# Substitutions in a helical minibinder against Nostoc heterocyst ferredoxin

The target was the heterocyst ferredoxin of Nostoc sp., a small iron–sulfur protein that carries electrons for nitrogen fixation. The site comprised an acidic helix and its neighbouring loops and strand, faced by the two helices of a 74-residue minibinder. All structures and effects were derived by comparing computer predictions of the complex, and none was measured.

Target sequence: ASYQVRLINKKQDIDTTIEIDEETTILDGAEENGIELPFSCHSGSCSSCVGKVVEGEVDQSDQIFLDDEQMGKGFALLCVTYPRSNCTIKTHQEPYLA

Starting binder sequence: NLLRELIMKRYEEILRILRDEKKAMRARVREYLKKNGLDSEETKRMAEKAINAFFRFERRMARSIKEELLAKAQ

Structure prediction before any mutation:
């Protein structure tokens, strides 16, 4: 299955919707569509790729950096996050991790 | 600048080609796994991760070449 994933960030002038299949990470899907998002490790062990899911469902079961409170606020490591519904995700969210 | 626009257009075309090639490779790998009785969920997940990593490498190479060409077009 494939989903419509809306990527938004006002400062980066990003508001675009792309199609990402359920077996492709948000980061890879963005790159496949020419949207260059921040990354470092690609393994879910750092925060460079963090985004925030504002609507919809995702799977980031491979991540090992974020705690439960951060995930509860919607933060997701996009390098190991897969879409599970149509969703809206804020990109470039590392500065907002507390 | 027209040269920079052509470089970006070619890069976008390469990304489209890589997306198409990834879908084709996924289909061939899935067919192979099913035909040989190797299509457990764990094996399919491992195969998808390998395919994604291969095309991630290809995309990163294409981006690096694009950036070099844009720098030379200054």
């Amino acid at each position: 299955a494939s989903y419509q994933v809306r990527l938004i960030n006002k400062k980066q002038d990003i508001d675009t919707t792309i199609e990402i299949d359920e077996e492709t990470t948000i980061l890879d899907g963005a790159e496949e569509n020419g949207i260059e998002l921040p990354f470092s490790c690609h393994s879910g062990s750092c925060s460079s790729c963090v985004g925030k899911v504002v609507e919809g469902e995702v799977d980031q079961s491979d991540q090992i950096f974020l705690d439960d409170e951060q995930m509860g606020k919607g933060f997701a490591l996009l390098c190991v996050t897969y879409p599970r519904s149509n969703c809206t995700i804020k990109t470039h969210q590392e500065p907002y991790l507390a | 600048n027209l040269l920079r626009e052509l470089i970006m257009k070619r890069y976008e075309e390469i990304l489209r080609i890589l997306r198409d090639e990834k879908k084709a490779m996924r289909a061939r790998v899935r067919e192979y796994l099913k035909k040989n009785g190797l299509d457990s969920e764990e094996t399919k997940r491992m195969a998808e991760k390998a395919i994604n990593a291969f095309f991630r490498f290809e995309r990163r190479m294409a981006r690096s070449i694009k950036e070099e060409l844009l720098a030379k077009a200054q």

Each mutant was made from, and compared with, the best design up to that point, termed the parent sequence. All substitutions were in the binder, and target residues are identified as such.

## The acidic patch and its flanks

The first mutant combined E to V at position 48 with R to F at position 59. E48 had lain against the like-charged target E23, and R59 had formed salt bridges with target D28, E31 and E32. The model indicated that the pair strengthened the interface, and both were carried forward. V48 rested on target E23 and F59 on target E32, while binder R63 replaced R60 as the partner of target E31. Relief of charge repulsion may have helped, although the two substitutions were not tested separately.

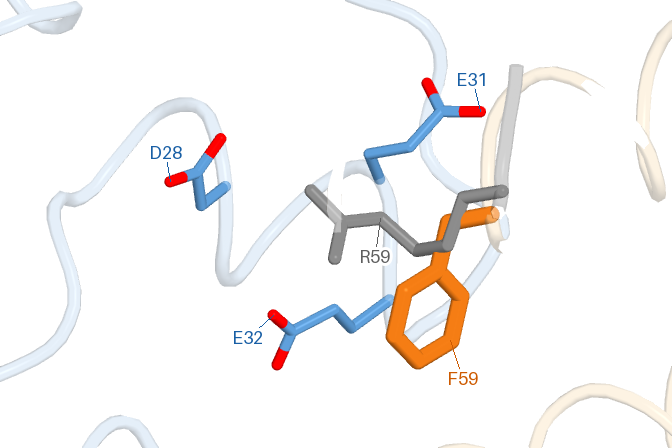
R to F at position 59, with the old side chain in gray, the new one in orange, and target D28, E31 and E32 in blue. In every panel, a dashed line is a polar contact in that particular model; the text counts only contacts that most of the models share.

The second mutant carried K to T at position 22 and R to S at position 26. Both original residues had hydrogen-bonded to target T24, with K22 also bridging to target E32 and R26 to target D21 and E23. Predicted affinity after these substitutions was greatly reduced. No reliable binding geometry emerged, probably because short, neutral side chains could neither reach nor complement the carboxylates.

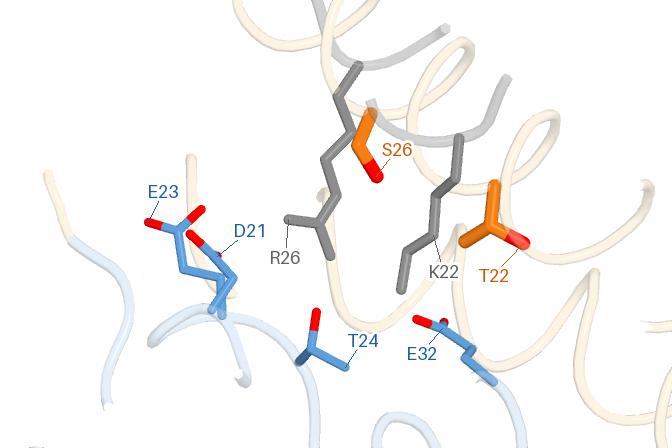
R to S at position 26 and K to T at position 22, with target D21, E23, T24 and E32.

K to Q at position 22 was next paired with R to Y at position 63. K22 had engaged target T24 and E32, and R63 had formed salt bridges with target E31 and E36. In our computational screen, the pair was predicted to weaken binding severely. The binder adopted a different pose, with Q22 grazing target H42 and Y63 against target C41, suggesting that one or both charges had helped to orient it.

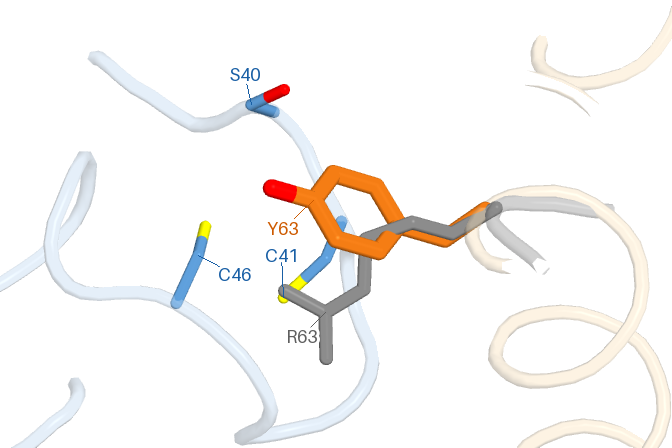
R to Y at position 63, with target S40, C41 and C46 and the parent overlaid on the mutant's pose.

The fourth mutant contained R to K at position 30 and K to R at position 49, whose original residues had paired with target E23 and D62, respectively. Its computed binding strength appeared higher than that of the parent sequence, and both substitutions were retained. Each salt bridge persisted, while that between binder K66 and target E36 was lost. The contacts did not explain the gain.

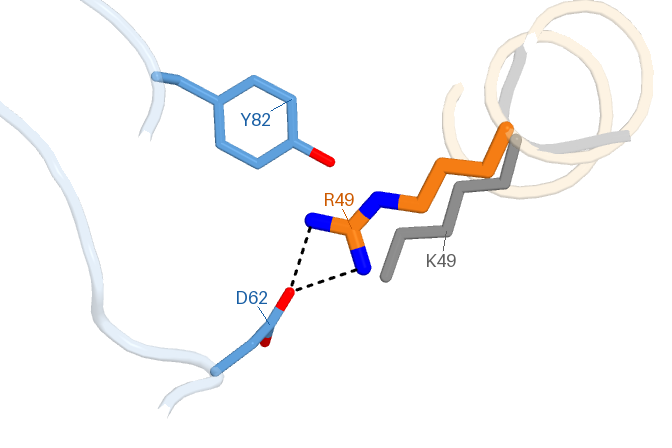
K to R at position 49, with target D62 and Y82.

## The basic faces of the two binder helices

Helix 2 then received R to T at position 56, R to W at position 60 and R to V at position 63. R56 had contacted target D28 and H42, R60 target F39 and H42, and R63 target E31 and E36. Against the parent sequence, this mutant was expected to bind far more weakly. It could not be placed with confidence, plausibly because three positive charges facing an acidic surface had been removed together.

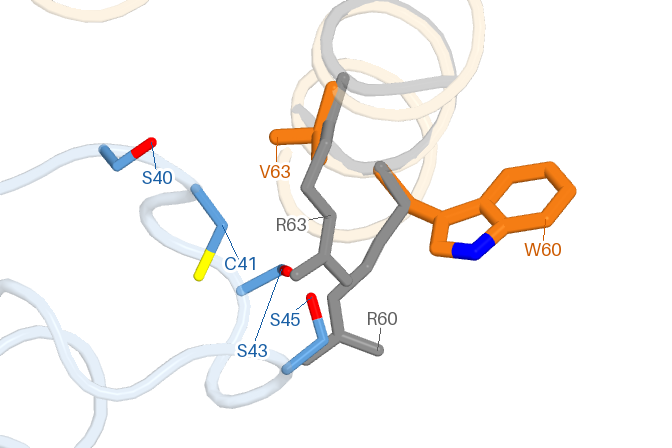
R to V at position 63 and R to W at position 60, with target S40, C41, S43 and S45 (parent overlaid).

In helix 1, R to N at position 19 accompanied K to N at position 22. R19 had hydrogen-bonded to the backbone of target E32, while K22 had bound that residue's carboxylate and target T24. According to the model, the substitutions greatly weakened the interface, and the pose was uncertain. Asparagine can donate hydrogen bonds, but presumably lacked the length and charge needed here.

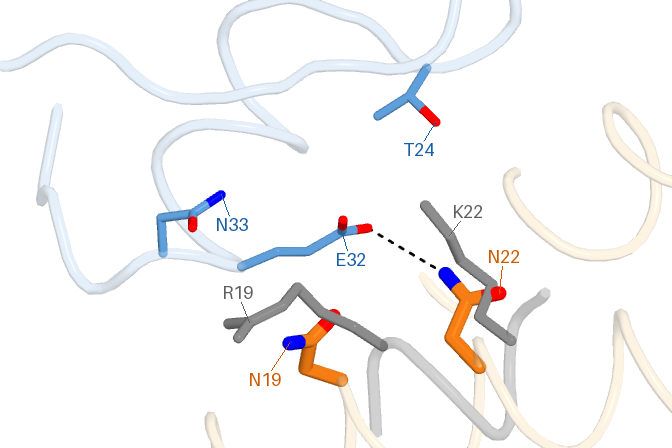
K to N at position 22 and R to N at position 19, with target T24, E32 and N33.

The seventh mutant combined Y to N at position 11, R to H at position 26 and R to W at position 60. Y11 had only brushed target E31 and G34, whereas R26 had bound target D21, E23 and T24, and R60 target F39 and H42. Modelled affinity fell sharply, and no dependable pose remained. Loss of the arginine contacts was a likely cause, although a structural role for Y11 could not be excluded.

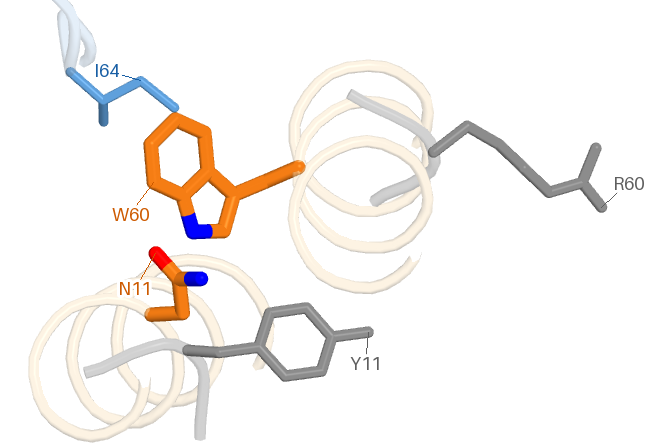
R to W at position 60 and Y to N at position 11, with target I64 (parent overlaid).

Another mutant carried R to L at position 19, V to H at position 48 and R to H at position 56. R19 had touched target E32, V48 target E23, and R56 target D28 and H42. The screen predicted much weaker binding, without a trustworthy arrangement of the chains. Leucine cannot donate a side-chain hydrogen bond, and histidine is mostly uncharged at neutral pH, so two polar anchors were probably lost.

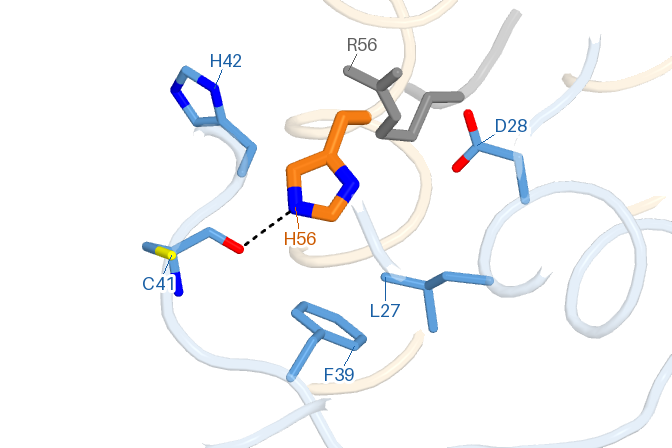
R to H at position 56, with target L27, D28, F39, C41 and H42.

The ninth mutant comprised R to H at position 26, K to G at position 30 and R to T at position 56. Between them, the original residues had formed salt bridges with target D21, E23 and D28. Predicted binding strength was far below that of the parent sequence. H26 and G30 made no consistent contact, and T56 scarcely reached target D28. Binder K22, K23 and R49 found new partners in target D21, E19 and E23, respectively, but these salt bridges apparently did not compensate.

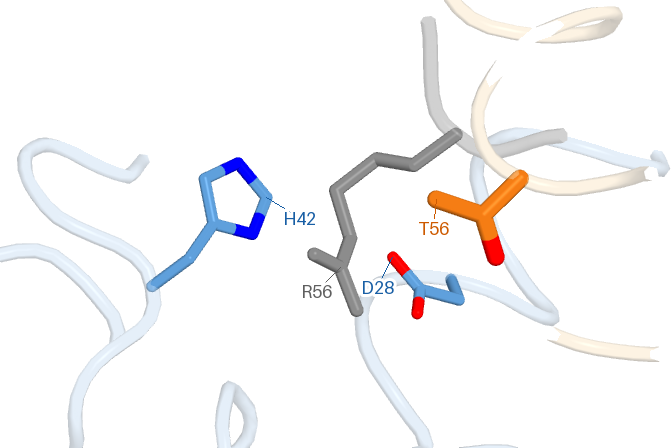
R to T at position 56, with target D28 and H42.

## Charged contacts and the surrounding scaffold

T to S at position 43 and I to V at position 51 were tested with R to A at position 63. Of the original residues, only R63 had steadily contacted the target, at E31 and E36. Relative to the parent sequence, the mutant was computed to bind much more weakly. Its placement was unresolved. Loss of the R63 salt bridges offered the simplest explanation, since the other substitutions were conservative.

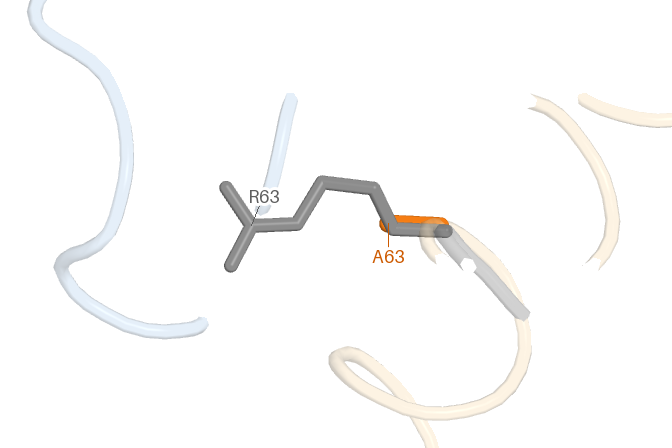
R to A at position 63 (parent overlaid), with no target residue near enough to draw.

The eleventh mutant joined R to Y at position 26, K to R at position 30 and F to N at position 59. R26 had bound target D21, E23 and T24, K30 had paired with target E23, and F59 had lain against target E32. The model indicated a much weaker interface and gave no reliable pose. Arginine had already supported a salt bridge at position 30, so the lost charge at 26 or lost packing at 59 seemed more likely to be responsible.

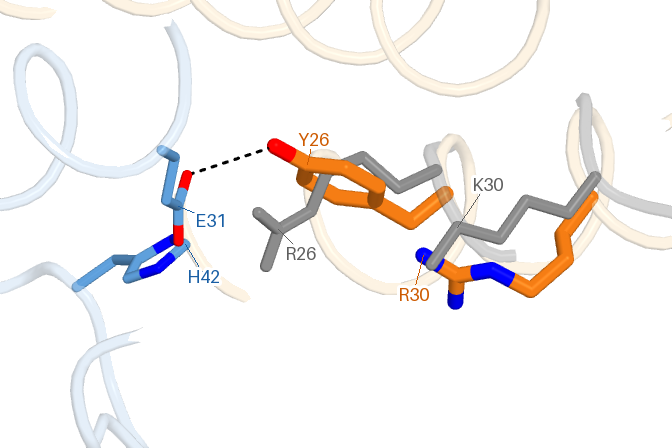
R to Y at position 26 and K to R at position 30, with target E31 and H42 (parent overlaid).

R to M at position 19 was then combined with L to E at position 69. R19 had held the backbone of target E32, while L69 had no regular target partner. Expected affinity was greatly reduced. The binder shifted to another pose, in which M19 lay against target F39 and H42. The missing hydrogen bond may have mattered, but E69 could also have disturbed the binder's fold or its charge complementarity.

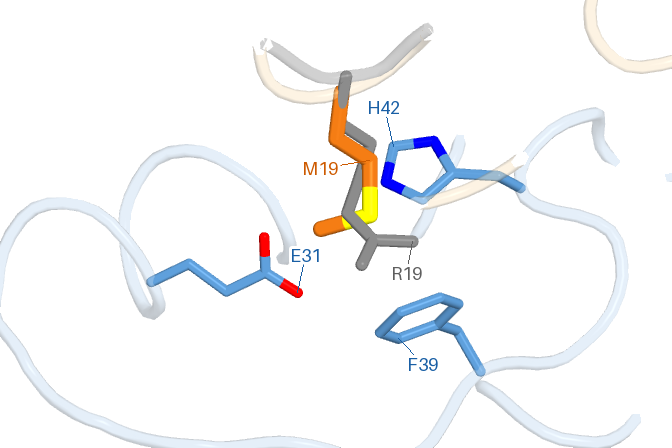
R to M at position 19, with target E31, F39 and H42 (parent overlaid).

The thirteenth mutant paired E to A at position 42 with R to A at position 63. E42 had made no lasting target contact, whereas R63 had bridged target E31 and E36. In our screen, the pair was predicted to weaken binding severely, leaving the geometry undefined. Alanine at 63 had now given this result with different accompanying substitutions, which strengthened the inference that the arginine was important.

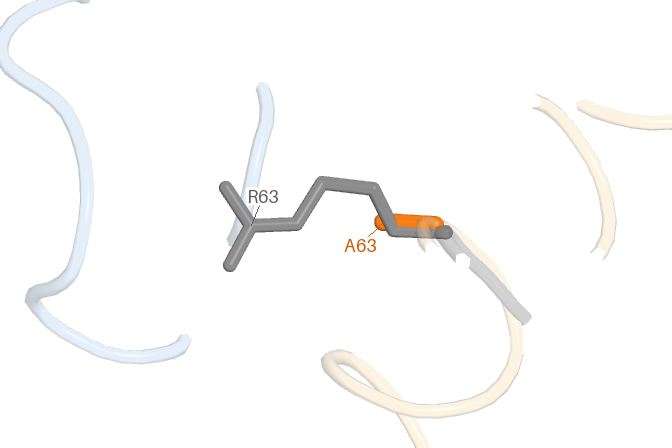
R to A at position 63 (parent overlaid), with no target residue within drawing distance.

The next mutant carried E to F at position 12, K to R at position 34 and E to P at position 42. None of the original residues had consistently touched the target. Modelled binding strength appeared slightly higher than that of the parent sequence, and all three substitutions were kept. F12 lightly touched target N33 and G34, R34 and P42 remained without steady partners, and binder K66 regained its salt bridge with target E36. Removing two negative charges may have suited the acidic target, but no single substitution could be credited.

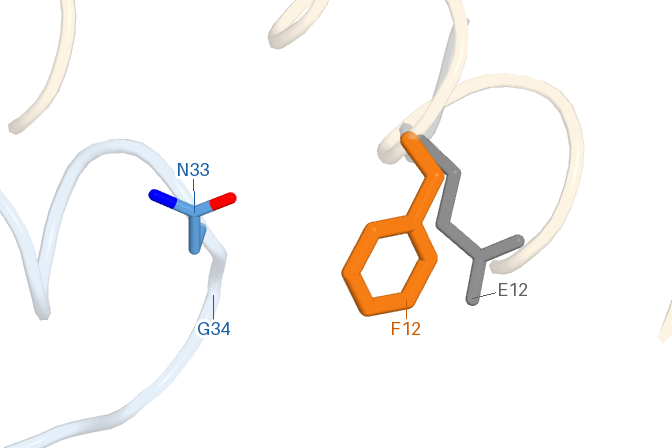
E to F at position 12, with target N33 and G34.

## Contacts along the target helix

K to H at position 22 was combined with R to L at position 56. K22 had bound target T24 and E32, and R56 had paired with target D28 while resting against target H42. Compared with the parent sequence, this mutant was predicted to bind far less tightly. No credible pose was obtained, consistent with the loss of salt bridges from both binder helices to the target helix.

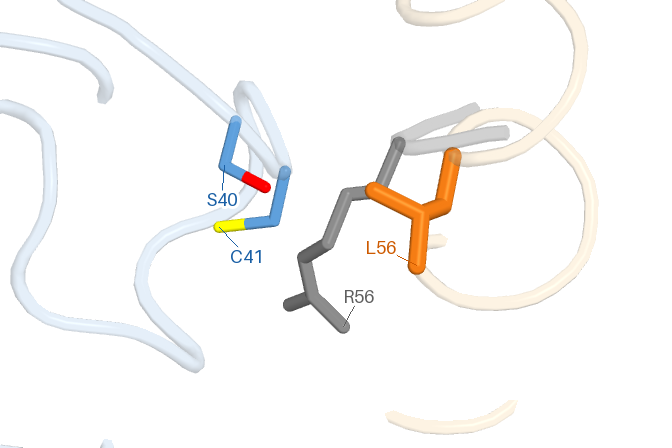
R to L at position 56, with target S40 and C41 (parent overlaid).

The sixteenth mutant contained K to W at position 22 and R to M at position 63. K22 had contacted target T24 and E32, and R63 target E31 and E36. The model reported a greatly weakened interface and could not settle on a placement. Hydrophobic bulk was apparently a poor replacement for positive charge beside these glutamates.

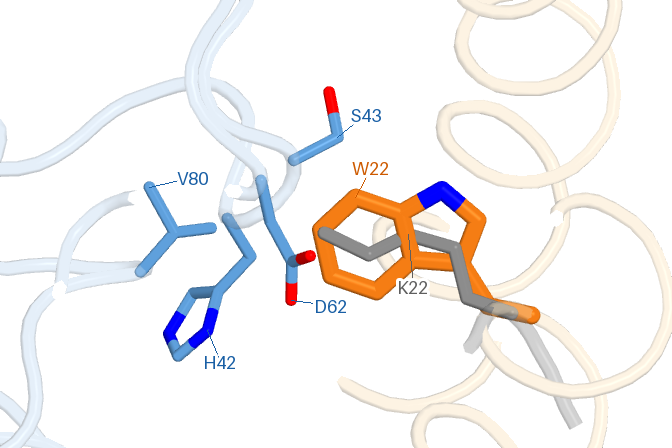
K to W at position 22, with target H42, S43, D62 and V80 (parent overlaid).

R to H at position 19 was paired with K to L at position 30. R19 had hydrogen-bonded to target E32, and K30 had formed a salt bridge with target E23. Computed affinity dropped steeply. H19 only skimmed target E32, L30 had no stable contact, and binder K22 and R26 lost their hydrogen bonds to target T24. Helix 1 seemed to have loosened, which a new salt bridge from binder R45 to target E23 did not offset.

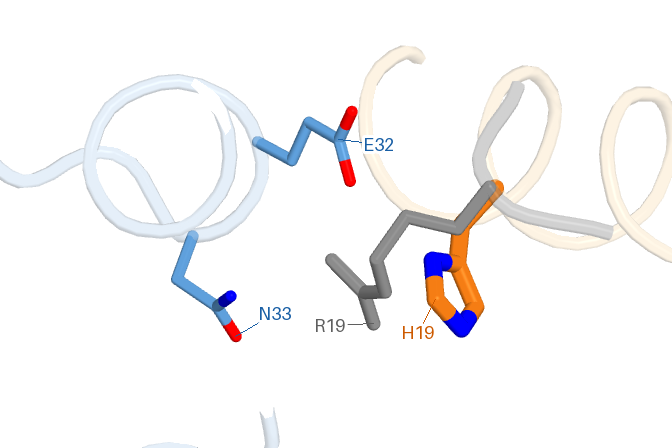
R to H at position 19, with target E32 and N33.

## The interface as a whole

The best design was the fourteenth mutant, which had a confidently modelled interface and was predicted to bind far better than the starting binder. It carried V48 and F59 from the first mutant, K30 and R49 from the fourth, and its own F12, R34 and P42.

Final binder sequence: NLLRELIMKRYFEILRILRDEKKAMRARVKEYLRKNGLDSEPTKRMAVRAINAFFRFEFRMARSIKEELLAKAQ

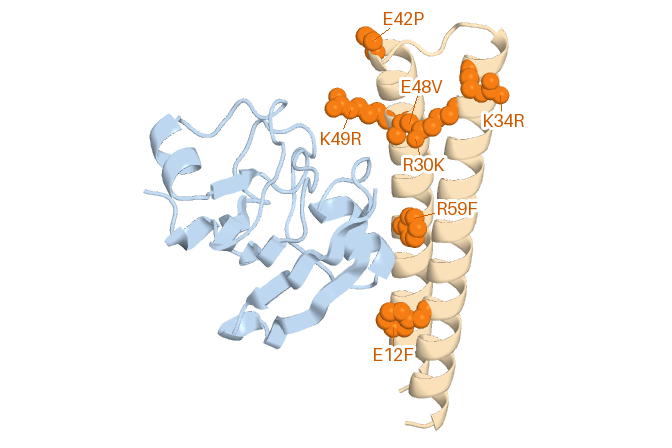
The final complex, with the target in pale blue, the binder in pale orange, and side chains differing from the start as orange spheres.

The predictions favored long, positively charged side chains matched to the target's acidic surface. On helix 1, R19 bound the backbone of target E32, K22 bound target T24 and E32, and R26 bound target D21 and T24. On helix 2, R56 engaged target D28 and H42, R60 target F39 and H42, and R63 target E31 and E36. Every mutant that replaced one of these six fared far worse, although none was replaced alone. Basic residues at positions 30, 49 and 66 added salt bridges to target E23, D62 and E36, respectively.

Charge was not favored everywhere, since the preferred combination placed valine at 48 against target E23 and phenylalanine at 59 against target E32. Overall, the predictions favored keeping those nonpolar contacts within an intact basic network, limiting acidic residues on the binder, and avoiding short polar, hydrophobic or aromatic replacements for the six anchoring residues.